Q: How does an antibody grip a site made mostly of loops, where acidic and basic side chains lie beside a small hydrophobic patch? The target is an Arm DNA-binding domain-containing protein from Bacteroides, and the binder is an Fv.

Target sequence: MISSVQCNFANKKELIMNELKVTFYLKKNEERADGTMPILGRIRIGKSMVQFSTKVYTIPSLWDVKSGRAVGKSKPAAATNKELDRISLDIHSACKD

Starting Fv: VH: QVQLQQSGAELVRPGTSVKISCKASGYTFTSYYIGWVKQRPGHGLEWIGDIHVASGYTNYNEKFKGKATLTADTSSSTAYMQLSSLTSEDSAVYFCATAINGRNYWGQGTTLTVSS VL: DIQMTQSSSSFSVSLGDRTTITCKASEDVGPFVAWFQQKPGNAPRLLISGASTLQTGVPSRFSGSGSGKDYTLSITSLQTEDVATYYCQQVAQLPLTFGGGTKLEIK

Predicted starting complex, target first:
């Protein structure tokens, strides 16, 4: 639904009073035909929460659930983490003005 | 008993369009992607694209943008691929495929022959 | 695009022998490699995912290995039903790409 994430799901008082959290996780029941799985993002501000597609795909063996990041030093792992870091930075910028 | 049943062979003329179907059964259709692959003799396998059938979200190989259009009908659990402006280069076997819980399933293939 | 190169287009192998099929990626694809078997008239069959994970129902004489750019499919004790064409595939980035295939034949 959201191609560019906006923080209008939370009012300004919620943004001021609450920590913004961005986390990432695998949606295993939306496996692609090649066996890769989409990474979804979750934005939480207090009680308000929205989910969105990152358009990034990975496999469970490359994914660390606790960190919400790809593991290892391979080029695909680095590329995944670079994109997730970029998305997180964009969201923090958008929500602070 | 996951099954992908594709529509039958097609013999068509250049410049026309064709729509190949891929009917899914034995699993929750709306939870997974359907991918499409082209196979020409002597050219191996080419990935065309995929579709998330519940949302209609698609990814295309750039080579097939403008040639292939992927759609899905959730009410009939059927994915479709339309190929437009057909040429002899489009003559191939086309497969649909999905992955479910780490297992990979393919349709039987649909042979398309484009002949003048 | 990432190219997947299978250096041999065909092998002739004796029944019961070990054979190894190789696949080289044009860049590091990590564990994002699959191996398929295809017999004439049939759809491809997934044998190995994640470079080394054997699929359910695939005989244990098949195995996969590799990292970085270099990947192998091994078949120990070759059987008559293993006569087929074998393809590698990278799934690390779009577009997904296959190797050109390696046909196994019996001497």
């Amino acid at each position: 639904m959201i191609s560019s994430v906006q923080c209008n799901f939370a009012n300004k008082k919620e943004l001021i009073m609450n920590e913004l959290k961005v986390t990432f996780y695998l949606k295993k029941n939306e496996e692609r035909a090649d066996g890769t799985m989409p990474i979804l993002g979750r934005i939480r501000i207090g009680k308000s929460m929205v989910q969105f597609s990152t358009k990034v795909y990975t496999i469970p063996s490359l994914w660390d659930v606790k960190s919400g990041r790809a593991v290892g030093k391979s080029k695909p792992a680095a590329a995944t983490n670079k994109e997730l870091d970029r998305i997180s930075l964009d969201i923090h910028s958008a929500c602070k003005d | 008993q996951v099954q992908l049943q594709q529509s039958g062979a097609e013999l068509v003329r250049p410049g026309t369009s064709v729509k190949i179907s891929c009917k899914a059964s034995g699993y929750t259709f709306t939870s997974y992607y359907i991918g499409w692959v082209k196979q020409r003799p002597g050219h191996g396998l080419e990935w065309i694209g995929d579709i998330h059938v519940a949302s209609g979200y698609t990814n295309y190989n750039e080579k097939f943008k403008g040639k292939a259009t992927l759609t899905a009908d959730t009410s009939s659990s059927t994915a479709y691929m339309q190929l437009s402006s057909l040429t002899s280069e489009d003559s191939a076997v086309y497969f649909c495929a999905t992955a479910i819980n780490g297992r990979n399933y393919w349709g039987q293939g649909t042979t398309l022959t484009v002949s003048s | 695009d990432i190219q997947m190169t299978q250096s041999s287009s065909s092998f002739s192998v004796s029944l019961g022998d070990r054979t190894t099929i190789t696949c080289k990626a044009s860049e590091d694809v990590g564990p994002f490699v699959a191996w398929f078997q295809q017999k004439p008239g049939n759809a491809p069959r997934l044998l190995i995912s994640g470079a080394s994970t054997l699929q359910t129902g695939v005989p244990s004489r098949f195995s996969g290995s590799g990292s970085g750019k270099d990947y192998t499919l091994s078949i120990t004790s070759l059987q008559t039903e293993d006569v087929a064409t074998y393809y590698c595939q990278q799934v690390a980035q779009l577009p997904l790409t296959f190797g050109g295939g390696t046909k196994l034949e019996i001497k």

A: It has to cover the hydrophobic surface while giving partners to any charges it takes out of water. The structures and effects described here are computed predictions, with no binding measurements behind them. HC and LC mark the binder's heavy and light chains, numbered sequentially rather than by an antibody scheme. Each round starts from the parent sequence, the best design so far.

Q: The first swap is HC Y57K, in CDR-H2, where the tyrosine only grazes target K55 and Y57. What happens?

A: Computed binding goes down sharply, and the model cannot place the Fv reliably. A positive charge near target K55 may be repelled, and the aromatic ring is gone too.

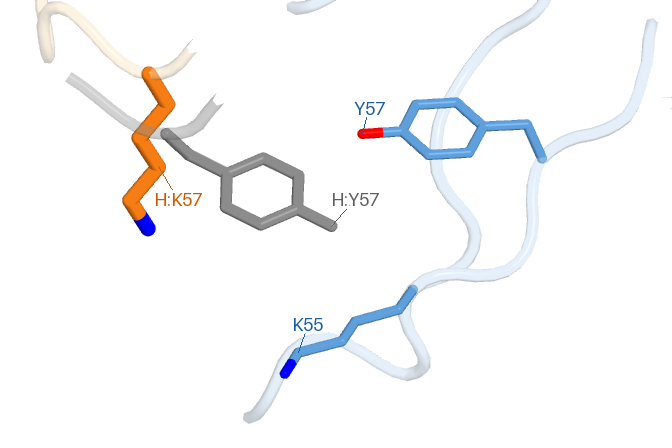
HC Y57K near target K55 and Y57, with the old side chain gray, the new one orange and target residues blue. These views use one predicted model apiece and draw its polar contacts as dashes; the text counts only contacts that most of the models share.

Q: HC D50, also in CDR-H2, forms a salt bridge with target R32. What about HC D50S?

A: It scores far below the parent sequence, with no dependable binding geometry. Serine is shorter and neutral, so it probably leaves the arginine without a countercharge.

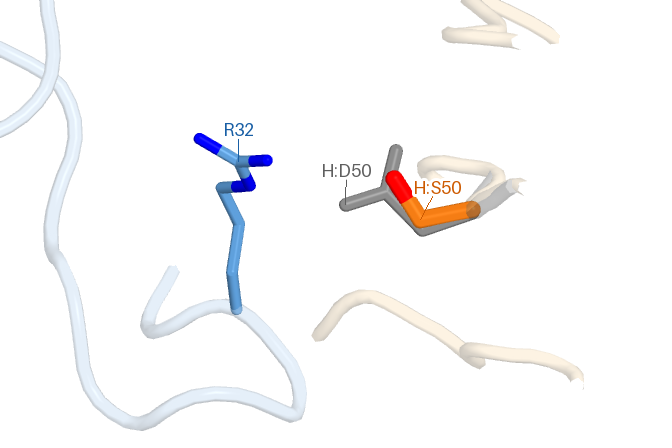
HC D50S laid onto the earlier design's pose, with target R32.

Q: How does HC Y57W fare, given the tyrosine's light contact with target K55 and Y57?

A: It comes out behind in the prediction. Its placement is uncertain, but the larger ring may fit this edge of the site poorly.

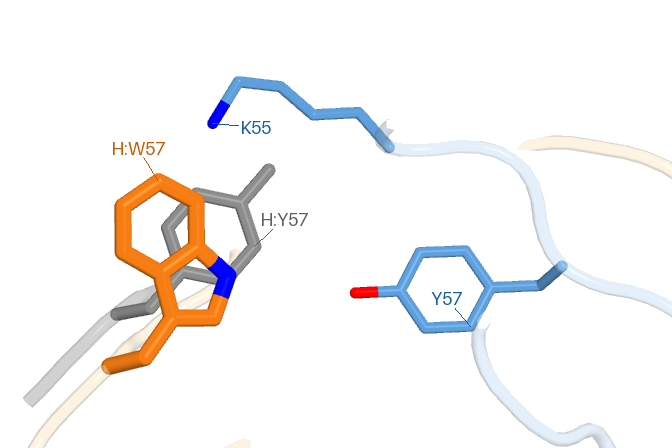
HC Y57W beside target K55 and Y57.

Q: And HC Y57F, which removes only that tyrosine's hydroxyl?

A: It scores about level, so the parent sequence keeps tyrosine. Phenylalanine still brushes target Y57. Together, these swaps suggest that a single aromatic ring suits the position and the hydroxyl adds little.

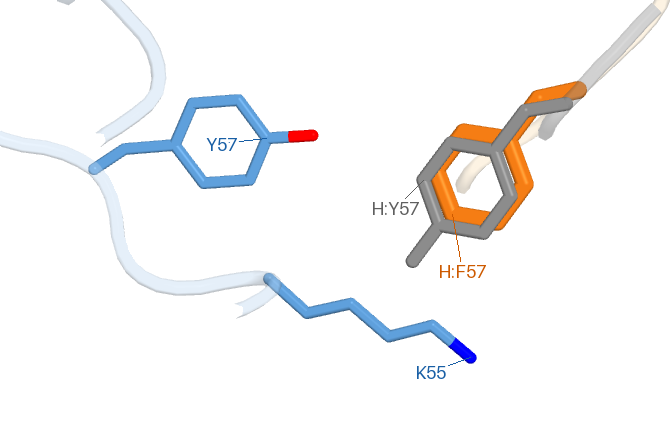
HC Y57F with target K55 and Y57.

Q: In CDR-L1, LC D28 rests against target S74 and K75 and hydrogen-bonds to the latter's backbone. What does LC D28G do?

A: The variant is much less likely to bind, by the model, and no trustworthy complex emerges. Glycine has no side chain to supply the packing or the hydrogen bond, which may explain the loss.

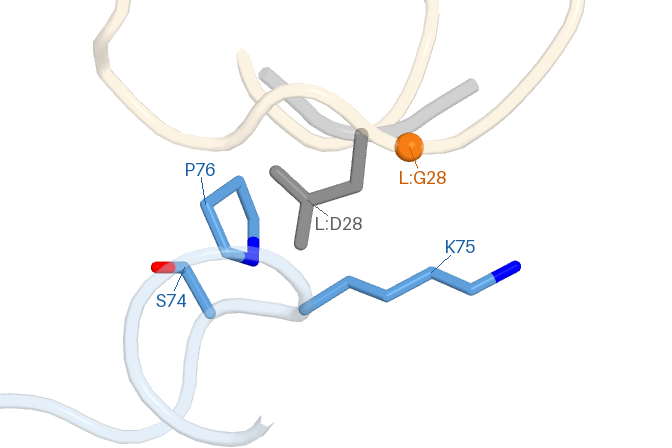
LC D28G with target S74, K75 and P76.

Q: Nearby, LC P31 lies against target I59 and L62. What follows from LC P31T?

A: Computed binding is essentially unchanged, and proline stays. Threonine only skims target L62, which suggests that the proline's hydrophobic contacts are dispensable.

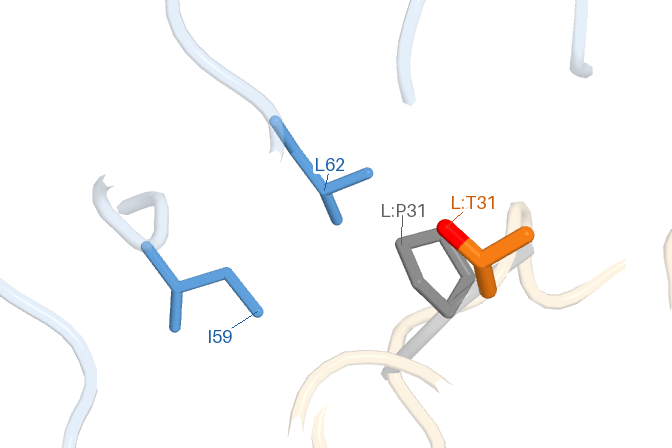
LC P31T beside target I59 and L62.

Q: HC Y33, in CDR-H1, contacts target E30, R32 and Y57. It also hydrogen-bonds to target Y57 and, backbone to backbone, to target E31. What about HC Y33L?

A: That swap comes out far behind in the prediction, without a settled pose. Leucine probably cannot replace the flat aromatic surface offered to target R32.

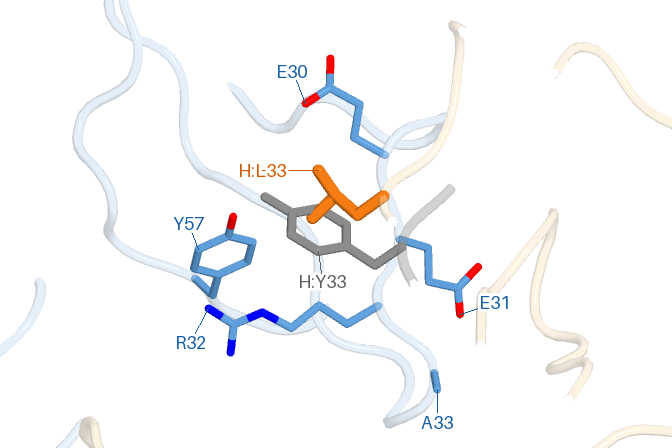
HC Y33L among target E30, E31, R32, A33 and Y57.

Q: Starting from the same tyrosine and its contacts, what does HC Y33W give?

A: It scores above the parent sequence and is carried forward. Tryptophan lies against target R32, but the tyrosine's other contacts disappear, as does the salt bridge from HC D50. A broad indole can stack well on arginine, though the contacts alone do not explain the gain.

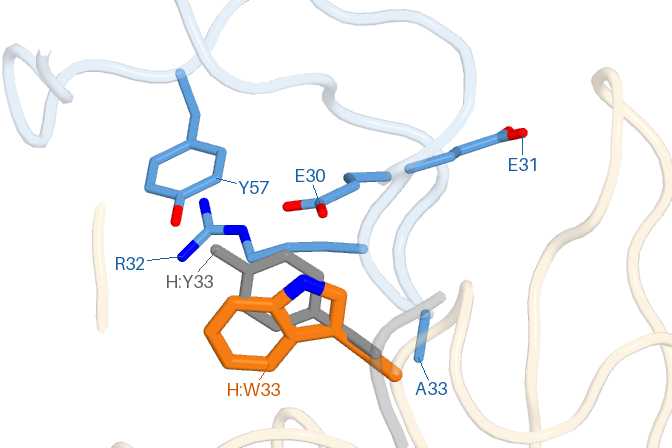
HC Y33W among target E30, E31, R32, A33 and Y57.

Q: The next round is LC V91T, in CDR-L3, where valine touches target D34 and T36. How does it compare?

A: Computed binding drops steeply, and the model finds no convincing arrangement. Threonine is nearly valine's shape, so the likely cost is a hydroxyl buried where a methyl group used to fit.

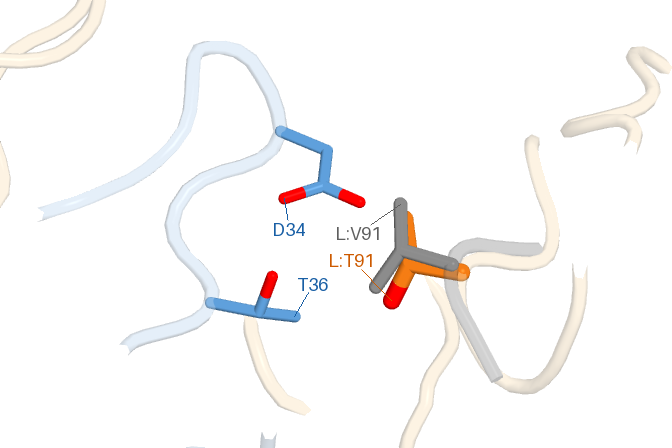
LC V91T with target D34 and T36.

Q: What about LC D28I, replacing the aspartate that touches target S74 and bonds to the backbone of target K75?

A: It scores far below the parent sequence. The new contacts cannot be read with confidence, but isoleucine's side chain cannot hydrogen-bond, and bulk seems no substitute.

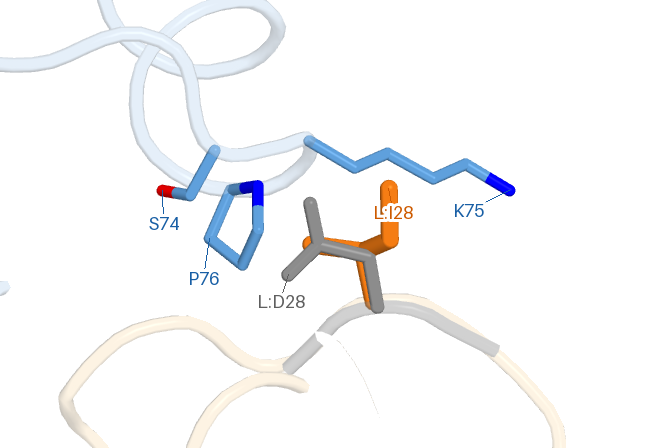
LC D28I laid onto the earlier design's pose, with target S74, K75 and P76.

Q: And LC D28T, in place of that same aspartate?

A: By the model, it is much less likely to bind, and its pose is unresolved. A short, neutral hydroxyl apparently cannot stand in for the carboxylate.

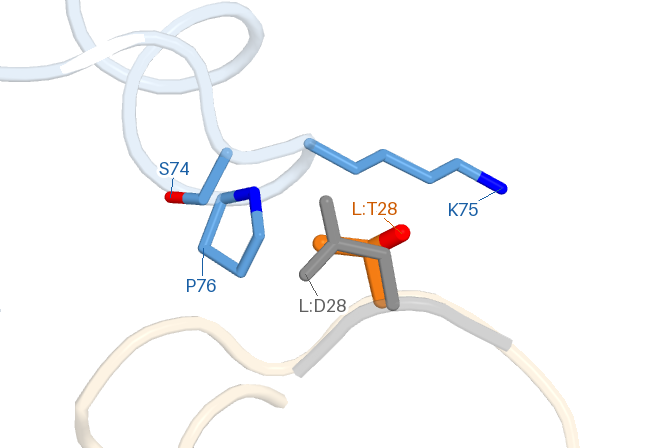
LC D28T overlaid on the earlier design's pose, with target S74, K75 and P76.

Q: LC L96, in CDR-L3, sits against target D34. What does LC L96R do?

A: It falls far behind in the prediction. Arginine might be expected to pair with that aspartate, but no reliable complex appears. Perhaps it is too long for the space, or is repelled by target R32.

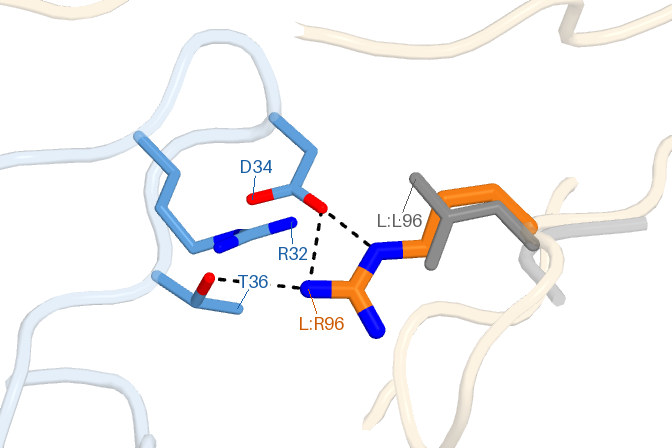
LC L96R near target R32, D34 and T36.

Q: How does LC D28L do, back at the contact with target S74 and K75?

A: Computed binding goes far down, with no clear docking position. Glycine, isoleucine, threonine and leucine all lose heavily here, which points to the carboxylate itself. It plausibly suits both the backbone at the start of the target's helix and the positive charge of target K75.

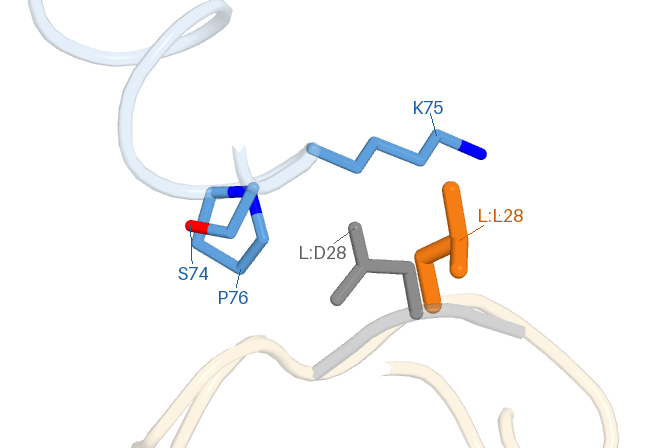
LC D28L placed on the earlier design's pose, with target S74, K75 and P76.

Q: What happens with LC P31G, replacing the proline that meets target I59 and L62?

A: Computed binding goes up, and the swap joins HC Y33W in the parent sequence. Glycine hardly reaches target L62, but elsewhere HC D50 regains its salt bridge with target R32, LC L94 meets that arginine, and HC Y32 contacts target N29. Since threonine made no difference in the earlier parent sequence, glycine's small size or flexibility may be what lets the Fv settle.

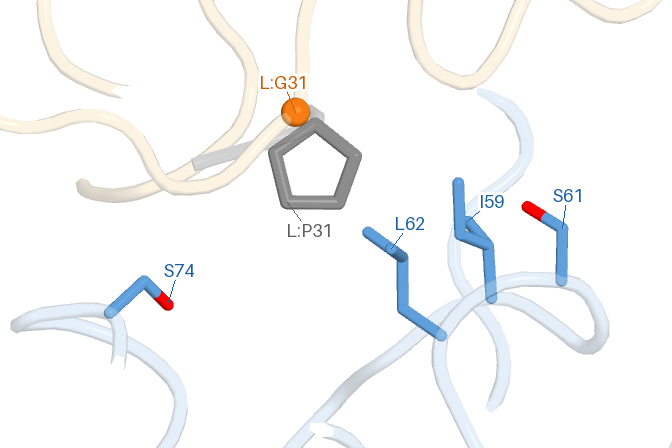
LC P31G with target I59, S61, L62 and S74.

Q: HC W33 now rests on target R32 and A33. What does the reversal, HC W33Y, do in this setting?

A: It scores below the parent sequence, so tryptophan stays. Tyrosine touches target E30, R32, P38 and Y57, hydrogen-bonding to the last. HC Y57 also reaches target K55, HC N59 bonds to target Y57, and HC N104 bonds to the backbone of target A33. However, HC Y32 loses target E31 and LC L94 loses target R32. A close fit around the arginine may matter more than added hydrogen bonds.

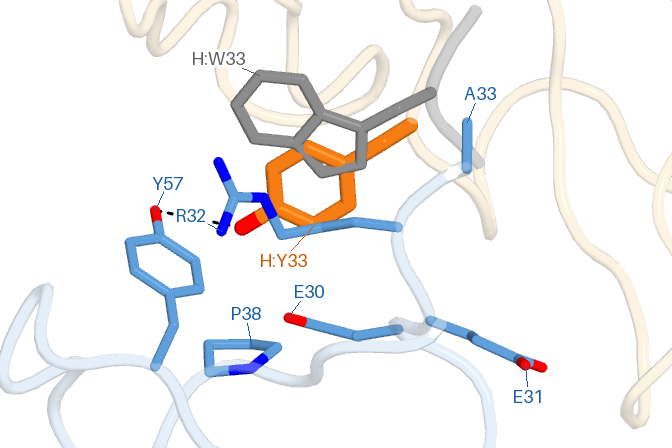
HC W33Y among target E30, E31, R32, A33, P38 and Y57.

Q: In CDR-H3, HC A99 nestles against target E31 and A33. What about HC A99G?

A: The model makes it much less likely to bind. Glycine only grazes target E31, R32 and A33. Although HC N104 gains a hydrogen bond to the backbone of target A33, HC W33 loses that residue and LC L94 loses target R32. The alanine's methyl probably helps seat the target loop.

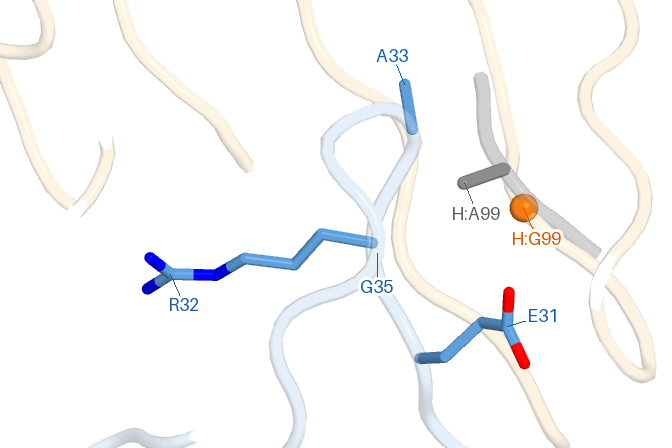
HC A99G with target E31, R32, A33 and G35.

Q: Which design is best overall?

A: The one carrying HC Y33W/LC P31G, which comes out far ahead of the start and has a confidently predicted interface.

Its sequence: VH: QVQLQQSGAELVRPGTSVKISCKASGYTFTSYWIGWVKQRPGHGLEWIGDIHVASGYTNYNEKFKGKATLTADTSSSTAYMQLSSLTSEDSAVYFCATAINGRNYWGQGTTLTVSS VL: DIQMTQSSSSFSVSLGDRTTITCKASEDVGGFVAWFQQKPGNAPRLLISGASTLQTGVPSRFSGSGSGKDYTLSITSLQTEDVATYYCQQVAQLPLTFGGGTKLEIK

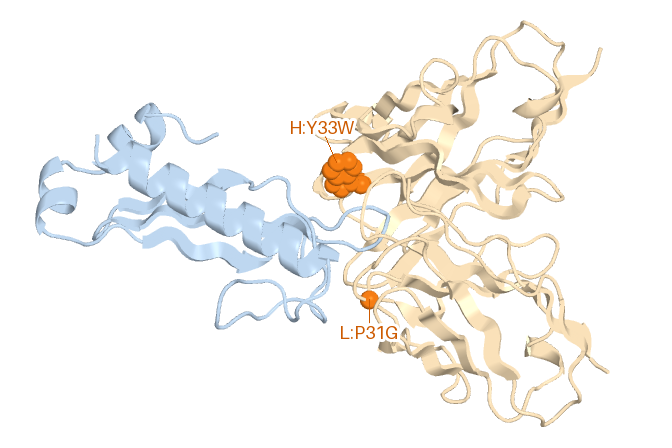
The whole final complex, with the target pale blue, the binder pale orange and the changes HC Y33W/LC P31G as orange spheres.

Q: What does this target want from a binder?

A: The predictions favor enclosing target R32 with a broad aromatic at HC W33, a carboxylate at HC D50 and a hydrophobic side chain at LC L94. Along the same target loop, HC Y32 and the small HC A99 provide packing, HC N101 and HC G102 make backbone hydrogen bonds to target E31, and nonpolar LC V91 and LC L96 lie against target D34.

At the target's helix, they favor acidic residues: LC D28 bonds to the backbone of target K75 while LC E27 pairs with its charge. LC F32 covers target T58, I59, L62 and P76, with glycine preferred beside it at LC 31. For positions never swapped, these roles rest on modelled contacts alone.

The predictions argue against removing the carboxylate of HC D50 or LC D28, the ring at HC 33 or the methyl of HC A99. They also disfavor a hydroxyl at LC 91, arginine at LC 96, and lysine or tryptophan at HC 57.